# Nanobody mutations at the interface with a PurC-like domain

The target was a purine catabolism PurC-like domain-containing protein from Pseudomonadota.

Target sequence: MPLRISDIVNLPELRTRIFAGSKGIHNTLSWAHVCELSDPTEWLGEGHLLMTTGIGIPKKPKVQAKYIERLSQAGLAGMMIGENMQAPEDLSALAEAAEKFNFPILMTEYGVPFASVTRAVYDAERQ

Starting nanobody, numbered sequentially like the target: QVQLQESGGGLVQAGGSLRLSCVASGRGSSIIDVVWFRQAPGKERKFVAAIYLDRTRYAESVKGRFTISRDNAKNTVHLQMNSLKPEDTAVYYCHSASEDGQGAYWGKGTQVTVSS

Computed backbone of the complex, before any changes:
Amino acid sequence: MPLRISDIVNLPELRTRIFAGSKGIHNTLSWAHVCELSDPTEWLGEGHLLMTTGIGIPKKPKVQAKYIERLSQAGLAGMMIGENMQAPEDLSALAEAAEKFNFPILMTEYGVPFASVTRAVYDAERQ
Amino acid sequence: QVQLQESGGGLVQAGGSLRLSCVASGRGSSIIDVVWFRQAPGKERKFVAAIYLDRTRYAESVKGRFTISRDNAKNTVHLQMNSLKPEDTAVYYCHSASEDGQGAYWGKGTQVTVSS
């Protein structure tokens, strides 16, 4: 069975919740990796979960919306933001775009290591 | 905690080869994944190659010339760079997800200079 975004949310040790785009929770995923660079679609794509502290998320609403559109059209499974890290204070445009494109945005509690998420995806792929 | 160290950079003439290494040390005995990026002066870091599970990905500009591989016994990832071009001149960084929190580990980088 392919691993899905909803499986990440259902692992209690990852302390991860849906922030927006919940209609995409069944998107399949095969890799989760961290990217703080301005355009992650140069190397992430189909079935990938983007993990970020938020530093690469644009601050301006129109740019936030286009950012989500690019990720969705590149086929990413979704994105995960570390809570209380470096994300812009106002993510309403990001969330609105996520709902429009059915692109799940997850929030993971501060202190949960990103490598733990990558390891969970890795372990599931091997089974 | 994981620490990443790159090595193997240097000066080489166009058409030559270099082999970069990224050594991971710290928690655990195995590397899950590693991504190589490079940064030319005045430019953003750009993707080069990634290895995760038994899969690899390459930037279009390096396909057929670069090969990424893993040596789990030594917790080391290699980037074999063949048919080097002046455009490959950059600082090369290895990159992995943080084990201590949210964010990423970056190595300090190794300089690759390809002369005409």
């Amino acid at each position: 069975m392919p691993l899905r975004i909803s499986d990440i949310v259902n692992l209690p040790e990852l302390r991860t919740r849906i922030f927006a785009g919940s209609k995409g929770i069944h998107n399949t995923l095969s890799w989760a990796h961290v990217c703080e660079l301005s355009d992650p679609t140069e190397w992430l794509g189909e079935g990938h979960l983007l993990m970020t502290t938020g530093i690469g998320i644009p601050k301006k609403p129109k740019v936030q919306a286009k950012y989500i559109e690019r990720l969705s059209q590149a086929g990413l499974a979704g994105m995960m933001i570390g809570e209380n890290m470096q994300a812009p204070e106002d993510l309403s445009a990001l969330a609105e775009a996520a709902e429009k494109f059915n692109f799940p945005i997850l929030m993971t509690e501060y202190g949960v290591p990103f490598a733990s998420v990558t390891r969970a995806v890795y372990d599931a792929e091997r089974q | 905690q994981v620490q990443l160290q790159e090595s193997g950079g240097g000066l080489v003439q166009a058409g030559g080869s270099l082999r970069l290494s990224c050594v991971a040390s710290g928690r655990g005995s195995s590397i899950i994944d590693v991504v190589w990026f490079r940064q030319a002066p005045g430019k953003e870091r750009k993707f080069v190659a990634a290895i995760y599970l038994d899969r690899t990905r390459y930037a279009e500009s390096v396909k057929g010339r670069f090969t990424i591989s893993r040596d789990n016994a030594k917790n080391t990832v290699h980037l074999q760079m063949n048919s080097l071009k002046p455009e490959d001149t950059a600082v090369y960084y290895c990159h992995s997800a943080s084990e201590d929190g949210q964010g990423a580990y970056w190595g300090k980088g190794t300089q690759v200079t390809v002369s005409s």

All structures and binding outcomes here were predicted by a computer model that scores the interface, and none was measured.

## CDR1, CDR2 and the target's aromatic surface

The first variant changed the binder's D to E at position 33 in CDR1 and L to F at position 53 in CDR2. Its predicted effect was positive, and it became the template. D33 had hydrogen-bonded to target W31 and H33, whereas the longer E33 bonded only to H33. L53 had rested against target Y122 and E125, while F53 lay against W31 and Y122. Aromatic packing may have helped, but neither mutation was tested alone.

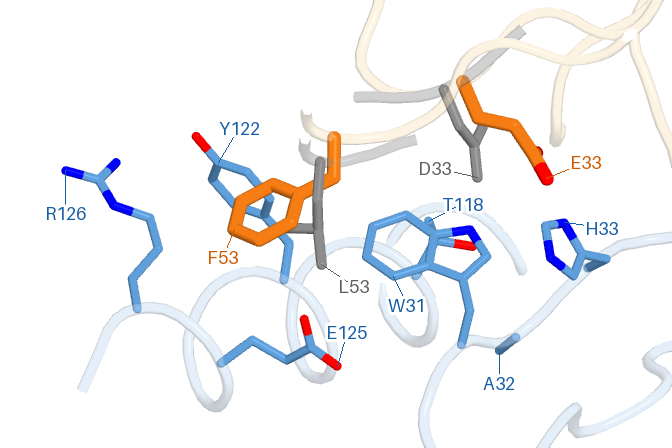
Binder L to F at position 53 and D to E at position 33 near target W31, H33 and Y122, with old side chains gray, new ones orange and target residues blue. Only one of the repeated predictions is pictured each time, with dashes for its possible hydrogen bonds; the description keeps to bonds found in a majority of the models.

Next came F to Q at position 53, R to E at position 57 and A to K at position 97. This variant was far inferior by the score and was discarded. The model could not place it reliably, so its contacts were unknown. The mutations removed the ring beside target W31, reversed the charge of a residue bonded to the backbone of target W43, and put a charge where A97 had met the hydrophobic target V34.

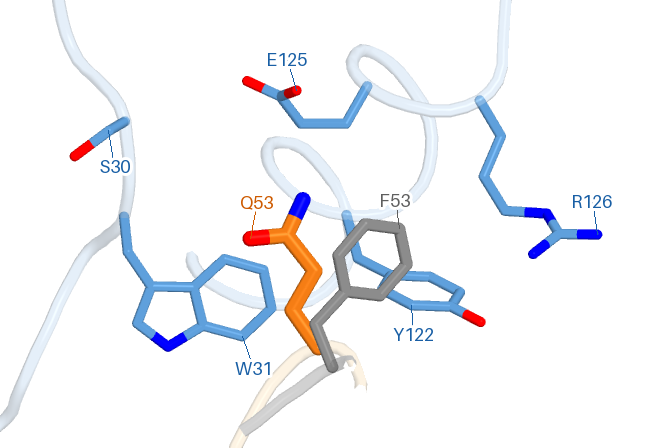
Binder F to Q at position 53, with target W31, Y122 and E125.

A to I at position 97, in CDR3, was expected to enhance affinity and was carried into the template. Alanine had touched only target V34, while isoleucine also reached A115, probably filling this nonpolar site more completely. Binder H95 and W106 gained hydrogen bonds to target E36 as well.

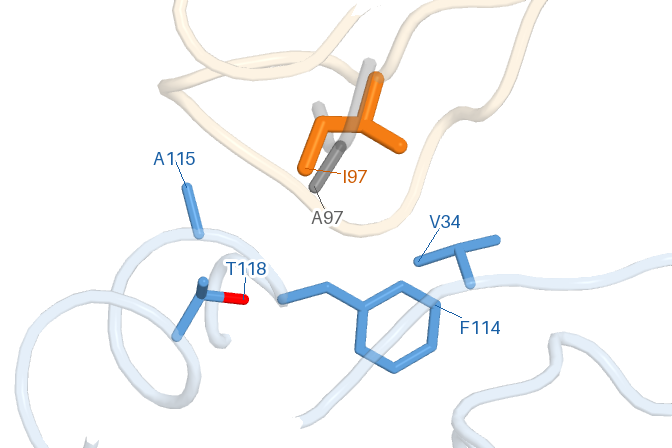
Binder A to I at position 97, with target V34, F114, A115 and T118.

A variant with D to Q at position 54 and R to S at position 57 ranked lower, leaving the template unchanged. Q54 kept the hydrogen bond to target Y122 but not the packing against it. R57 had lain on target W43 and bonded to its backbone and to H33, whereas serine only grazed W43, presumably for lack of reach. The bonds to target E36 also disappeared.

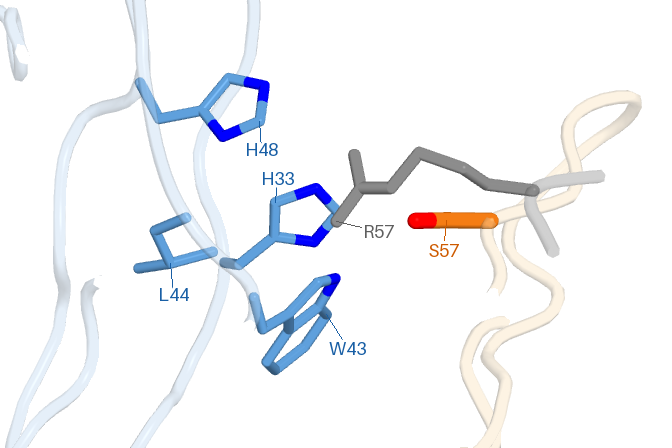
Binder R to S at position 57, with target H33, W43 and H48.

Combining F to W at position 53, R to V at position 57 and A to V at position 104 had a strongly negative predicted effect, and none was kept. W53 retained most of phenylalanine's neighbours but lost target T118. V104 packed against target V34, T53 and F114, improving on alanine's marginal contact. V57, however, made no lasting contact, and the loss of arginine's hydrogen bonds may have outweighed the added packing.

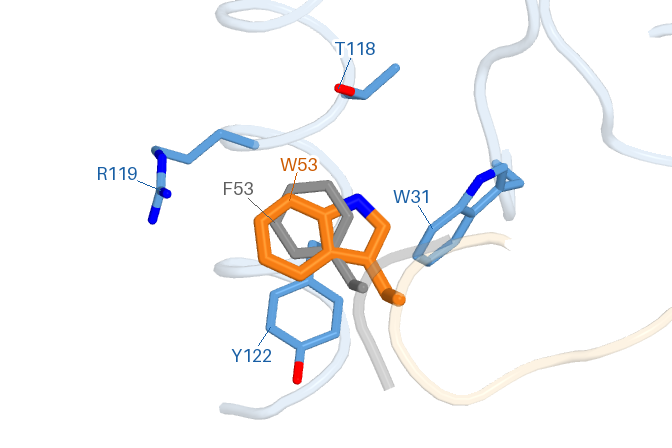
Binder F to W at position 53, with target W31, T118, R119 and Y122.

G to N at position 28, in CDR1, was expected to hurt and was not retained. Neither residue held a stable contact with the target, so the contacts offered no explanation. Glycine may have allowed a loop shape less favorable to asparagine.

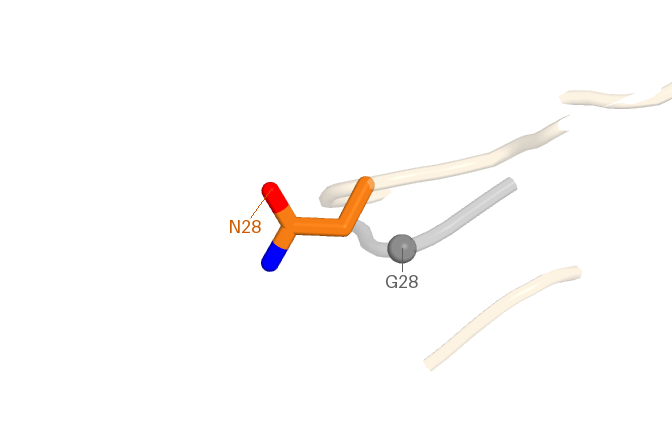
Binder G to N at position 28, with no target residue near enough to draw.

Another variant carried Y to R at position 52, R to K at position 57 and D to N at position 100. It ranked far lower and was dropped. Y52 had packed on target W31 and H33, but arginine met only W31. K57 kept the bond to the backbone of target W43, yet lost the packing there and the bond to H33. Position 100 stayed peripheral, which suggested that the cost lay in CDR2.

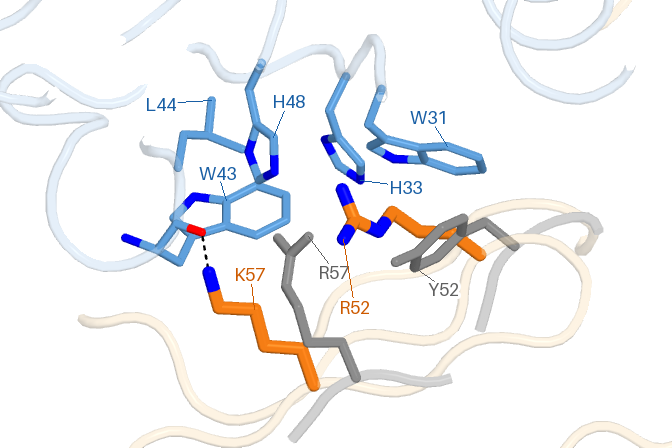
Binder R to K at position 57 and Y to R at position 52, with target W31, H33 and W43.

## CDR3 and target residues 111 to 119

F to G at position 53, S to D at position 98 and Q to P at position 102 were introduced together. The variant was superior by the score and became the template. D98 formed a backbone-to-backbone hydrogen bond with target A115, which S98 had only brushed in the preceding template. P102 preserved the packing on target M85 and F114 but gave up glutamine's bonds to the backbone of E109 and V112, perhaps stiffening the loop in exchange. G53 surrendered nearly all of phenylalanine's packing, while binder I32 gained target T118 and E33 bonded to target W31. A ring at position 53 was thus dispensable in this combination, although no single mutation could be credited.

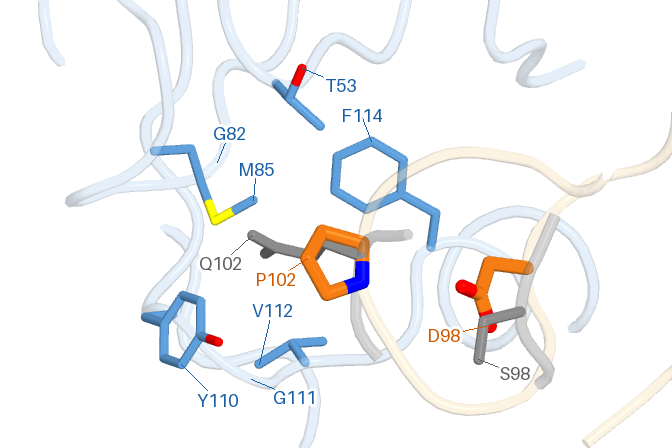
Binder Q to P at position 102 and S to D at position 98, with target M85, V112 and F114.

On its own, D to G at position 98 was expected to reduce affinity, so aspartate stayed. The backbone bond to target A115 vanished, as did that between binder G101 and target F114, and binder I97 lost target M51. Because the bonds belonged to the main chain, aspartate probably acted by supporting the shape of CDR3.

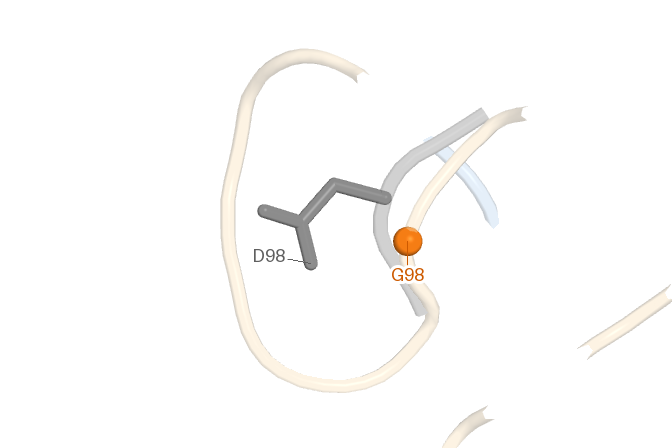
Binder D to G at position 98, with no target residue within drawing range.

The predicted effect of E to D at position 99 with D to Y at position 100 was neutral, and the template stood. E99 had packed on target A115 and formed a salt bridge with R119, and the shorter aspartate did neither. Y100, like D100, merely skimmed target G111 and P113. The salt bridge apparently mattered little, unless tyrosine offset its loss.

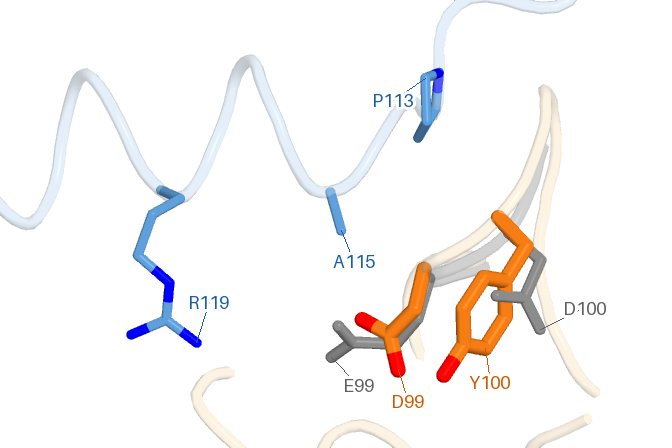
Binder E to D at position 99 and D to Y at position 100, with target P113, A115 and R119.

A variant joining G to N at position 28, I to V at position 32 and G to H at position 101 was far inferior by the score and was set aside. N28 again found no partner. I32 had packed on target T118, R119 and Y122, a helical surface that the shorter valine no longer held. H101 lost glycine's backbone bond to target F114. Both losses may have added to the penalty already seen for N28.

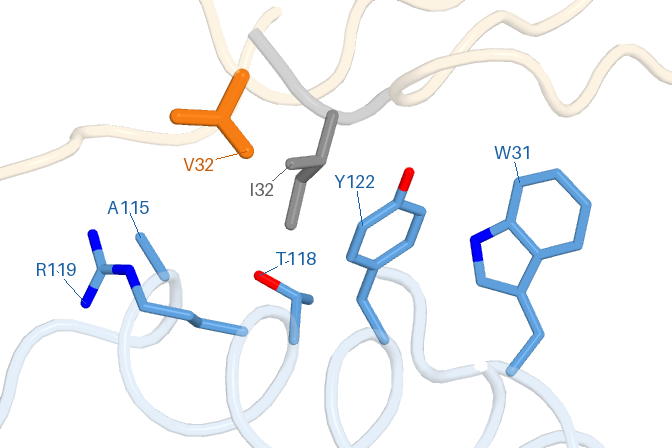
Binder I to V at position 32, with target T118, R119 and Y122.

D to S at position 98, G to Y at position 101 and P to Q at position 102 together ranked lower and were not adopted. Q102 recovered its bonds to the backbone of target E109 and V112, but S98 and Y101 lacked the backbone bonds to A115 and F114. The main-chain pairing therefore seemed more valuable than glutamine's side-chain bonds.

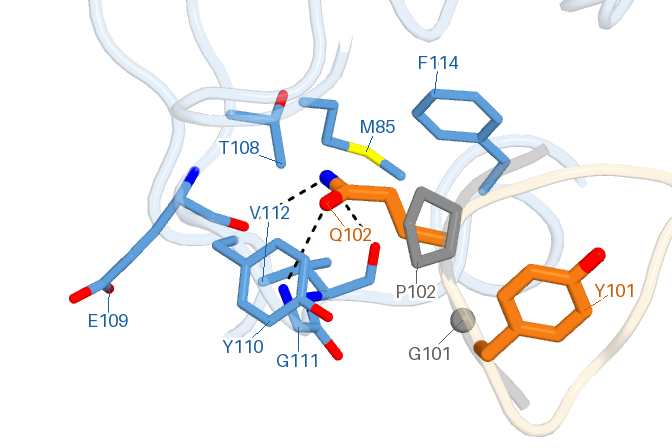
Binder P to Q at position 102 and G to Y at position 101, with target M85, E109, V112 and F114.

## Contacts spanning the three loops

The set of I to V at position 32, R to K at position 57 and G to H at position 101 was expected to reduce affinity sharply, and the template was retained. Lysine reproduced arginine's packing and backbone bond at target W43. V32, however, lost the grip on target T118, R119 and Y122, and H101 again lacked the bond to F114. Binder R55 also lost its salt bridge with target E125. The contacts pointed more to positions 32 and 101 than to 57.

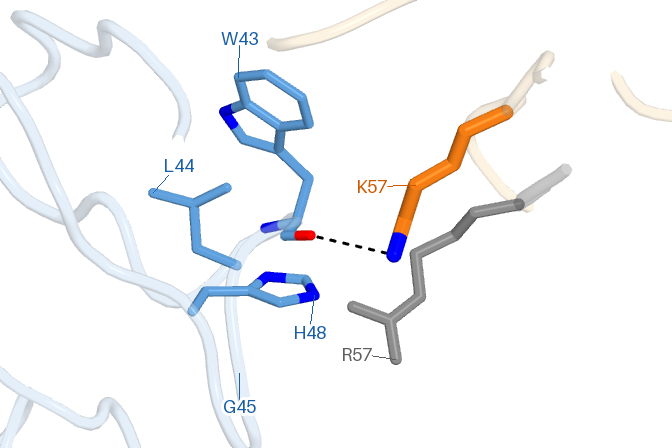
Binder R to K at position 57, with target W43, L44 and H48.

For R to Y at position 57, D to L at position 98 and G to L at position 101, the predicted effect was strongly negative, and the variant was abandoned. Y57 packed on target H33 in place of arginine's hold on W43. Both leucines made only glancing contact, without the backbone bonds to target A115 and F114. Added hydrophobic bulk apparently could not replace these hydrogen bonds.

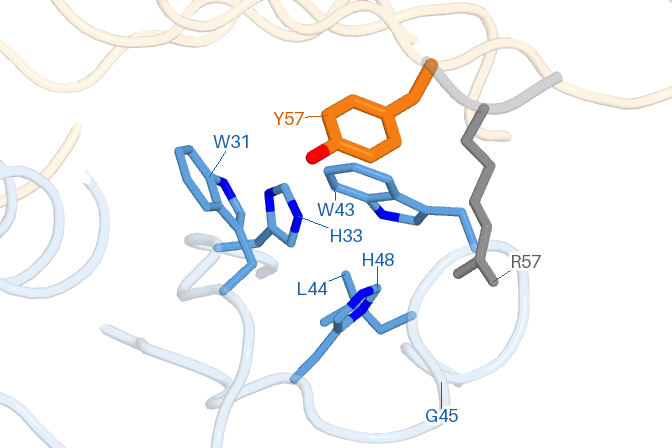
Binder R to Y at position 57, with target W31, H33 and W43.

Pairing I to G at position 32 with A to I at position 104 was expected to hurt, and neither mutation was kept. Glycine left isoleucine's site on target T118, R119 and Y122 without a steady replacement at that position. I104 packed only on target V34, as alanine had, so its larger side chain offered no evident compensation.

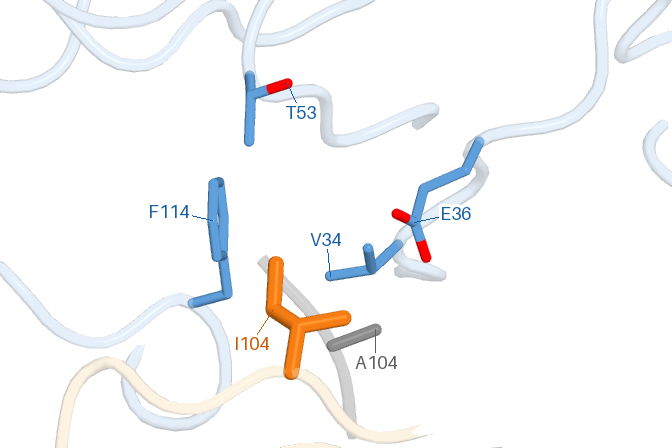
Binder A to I at position 104, with target V34, E36, T53 and F114.

With S to G at position 30, D to E at position 98 and G to A at position 101, the design ranked far lower, and the template remained. G30 lost the bond that serine's backbone had made to target R119. Although chemically conservative, E98 and A101 lacked the backbone bonds to target A115 and F114. This suggested that charge alone was insufficient at position 98, and that even a methyl group might disturb position 101.

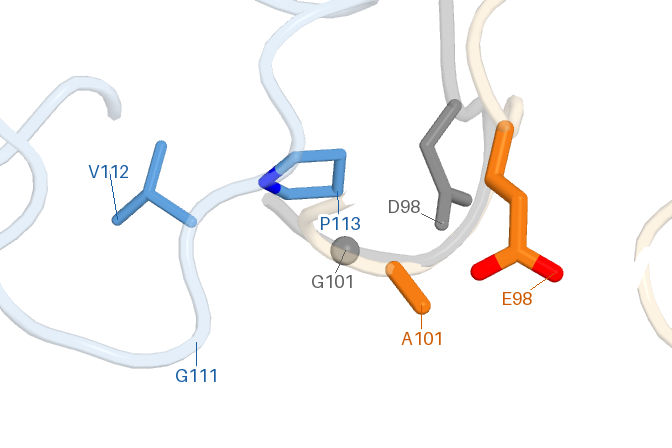
Binder G to A at position 101 and D to E at position 98, with target G111, V112 and P113.

Y to L at position 52 with D to S at position 100 was far inferior by the score and was not carried forward. Leucine kept target W31 but traded H33 for T118 and Y122, while binder F47 lost its packing and backbone bond with target E42. S100 remained as peripheral as aspartate. As with arginine at position 52, losing the ring beside H33 may have unsettled the neighbouring framework contact.

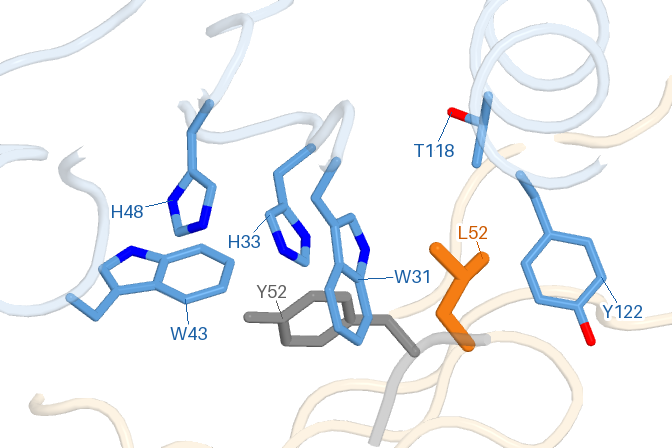
Binder Y to L at position 52, with target W31, H33, T118 and Y122.

## The interface as a whole

The best design carried E33, G53, I97, D98 and P102. It ranked far higher than the starting nanobody, and its interface was predicted with confidence.

Final sequence: QVQLQESGGGLVQAGGSLRLSCVASGRGSSIIEVVWFRQAPGKERKFVAAIYGDRTRYAESVKGRFTISRDNAKNTVHLQMNSLKPEDTAVYYCHSIDEDGPGAYWGKGTQVTVSS

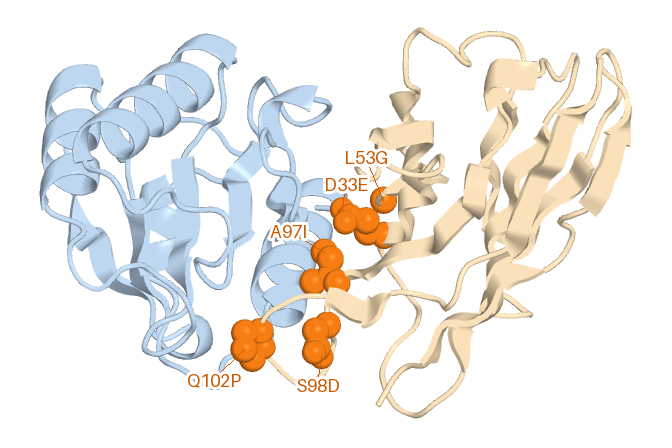
The final complex, with the target pale blue, the binder pale orange and the side chains that differ from the start as orange spheres.

The predictions favored a branched hydrophobic residue at binder position 97, where isoleucine finally contacted target V34, M51, F114, A115 and T118. They also favored a CDR3 that paired its backbone with target F114 and A115, using D98 and G101, with P102 packed on M85 and F114. Isoleucine at 97, aspartate at 98 and glycine at 28 were each supported by a single-mutation comparison.

The other preferences were inferred from combined mutations. They favored I32 against the target helix at T118, R119 and Y122, an acidic residue at 33 bonded to target W31 and H33, aromatic Y52 against those same rings, and a long basic residue at 57 reaching the backbone of target W43. Position 53 did not require bulk, and positions 99 and 100 appeared tolerant. The predictions argued against shortening residue 32, removing the ring at 52, placing short or acidic residues at 57, replacing D98, or adding a side chain at 101.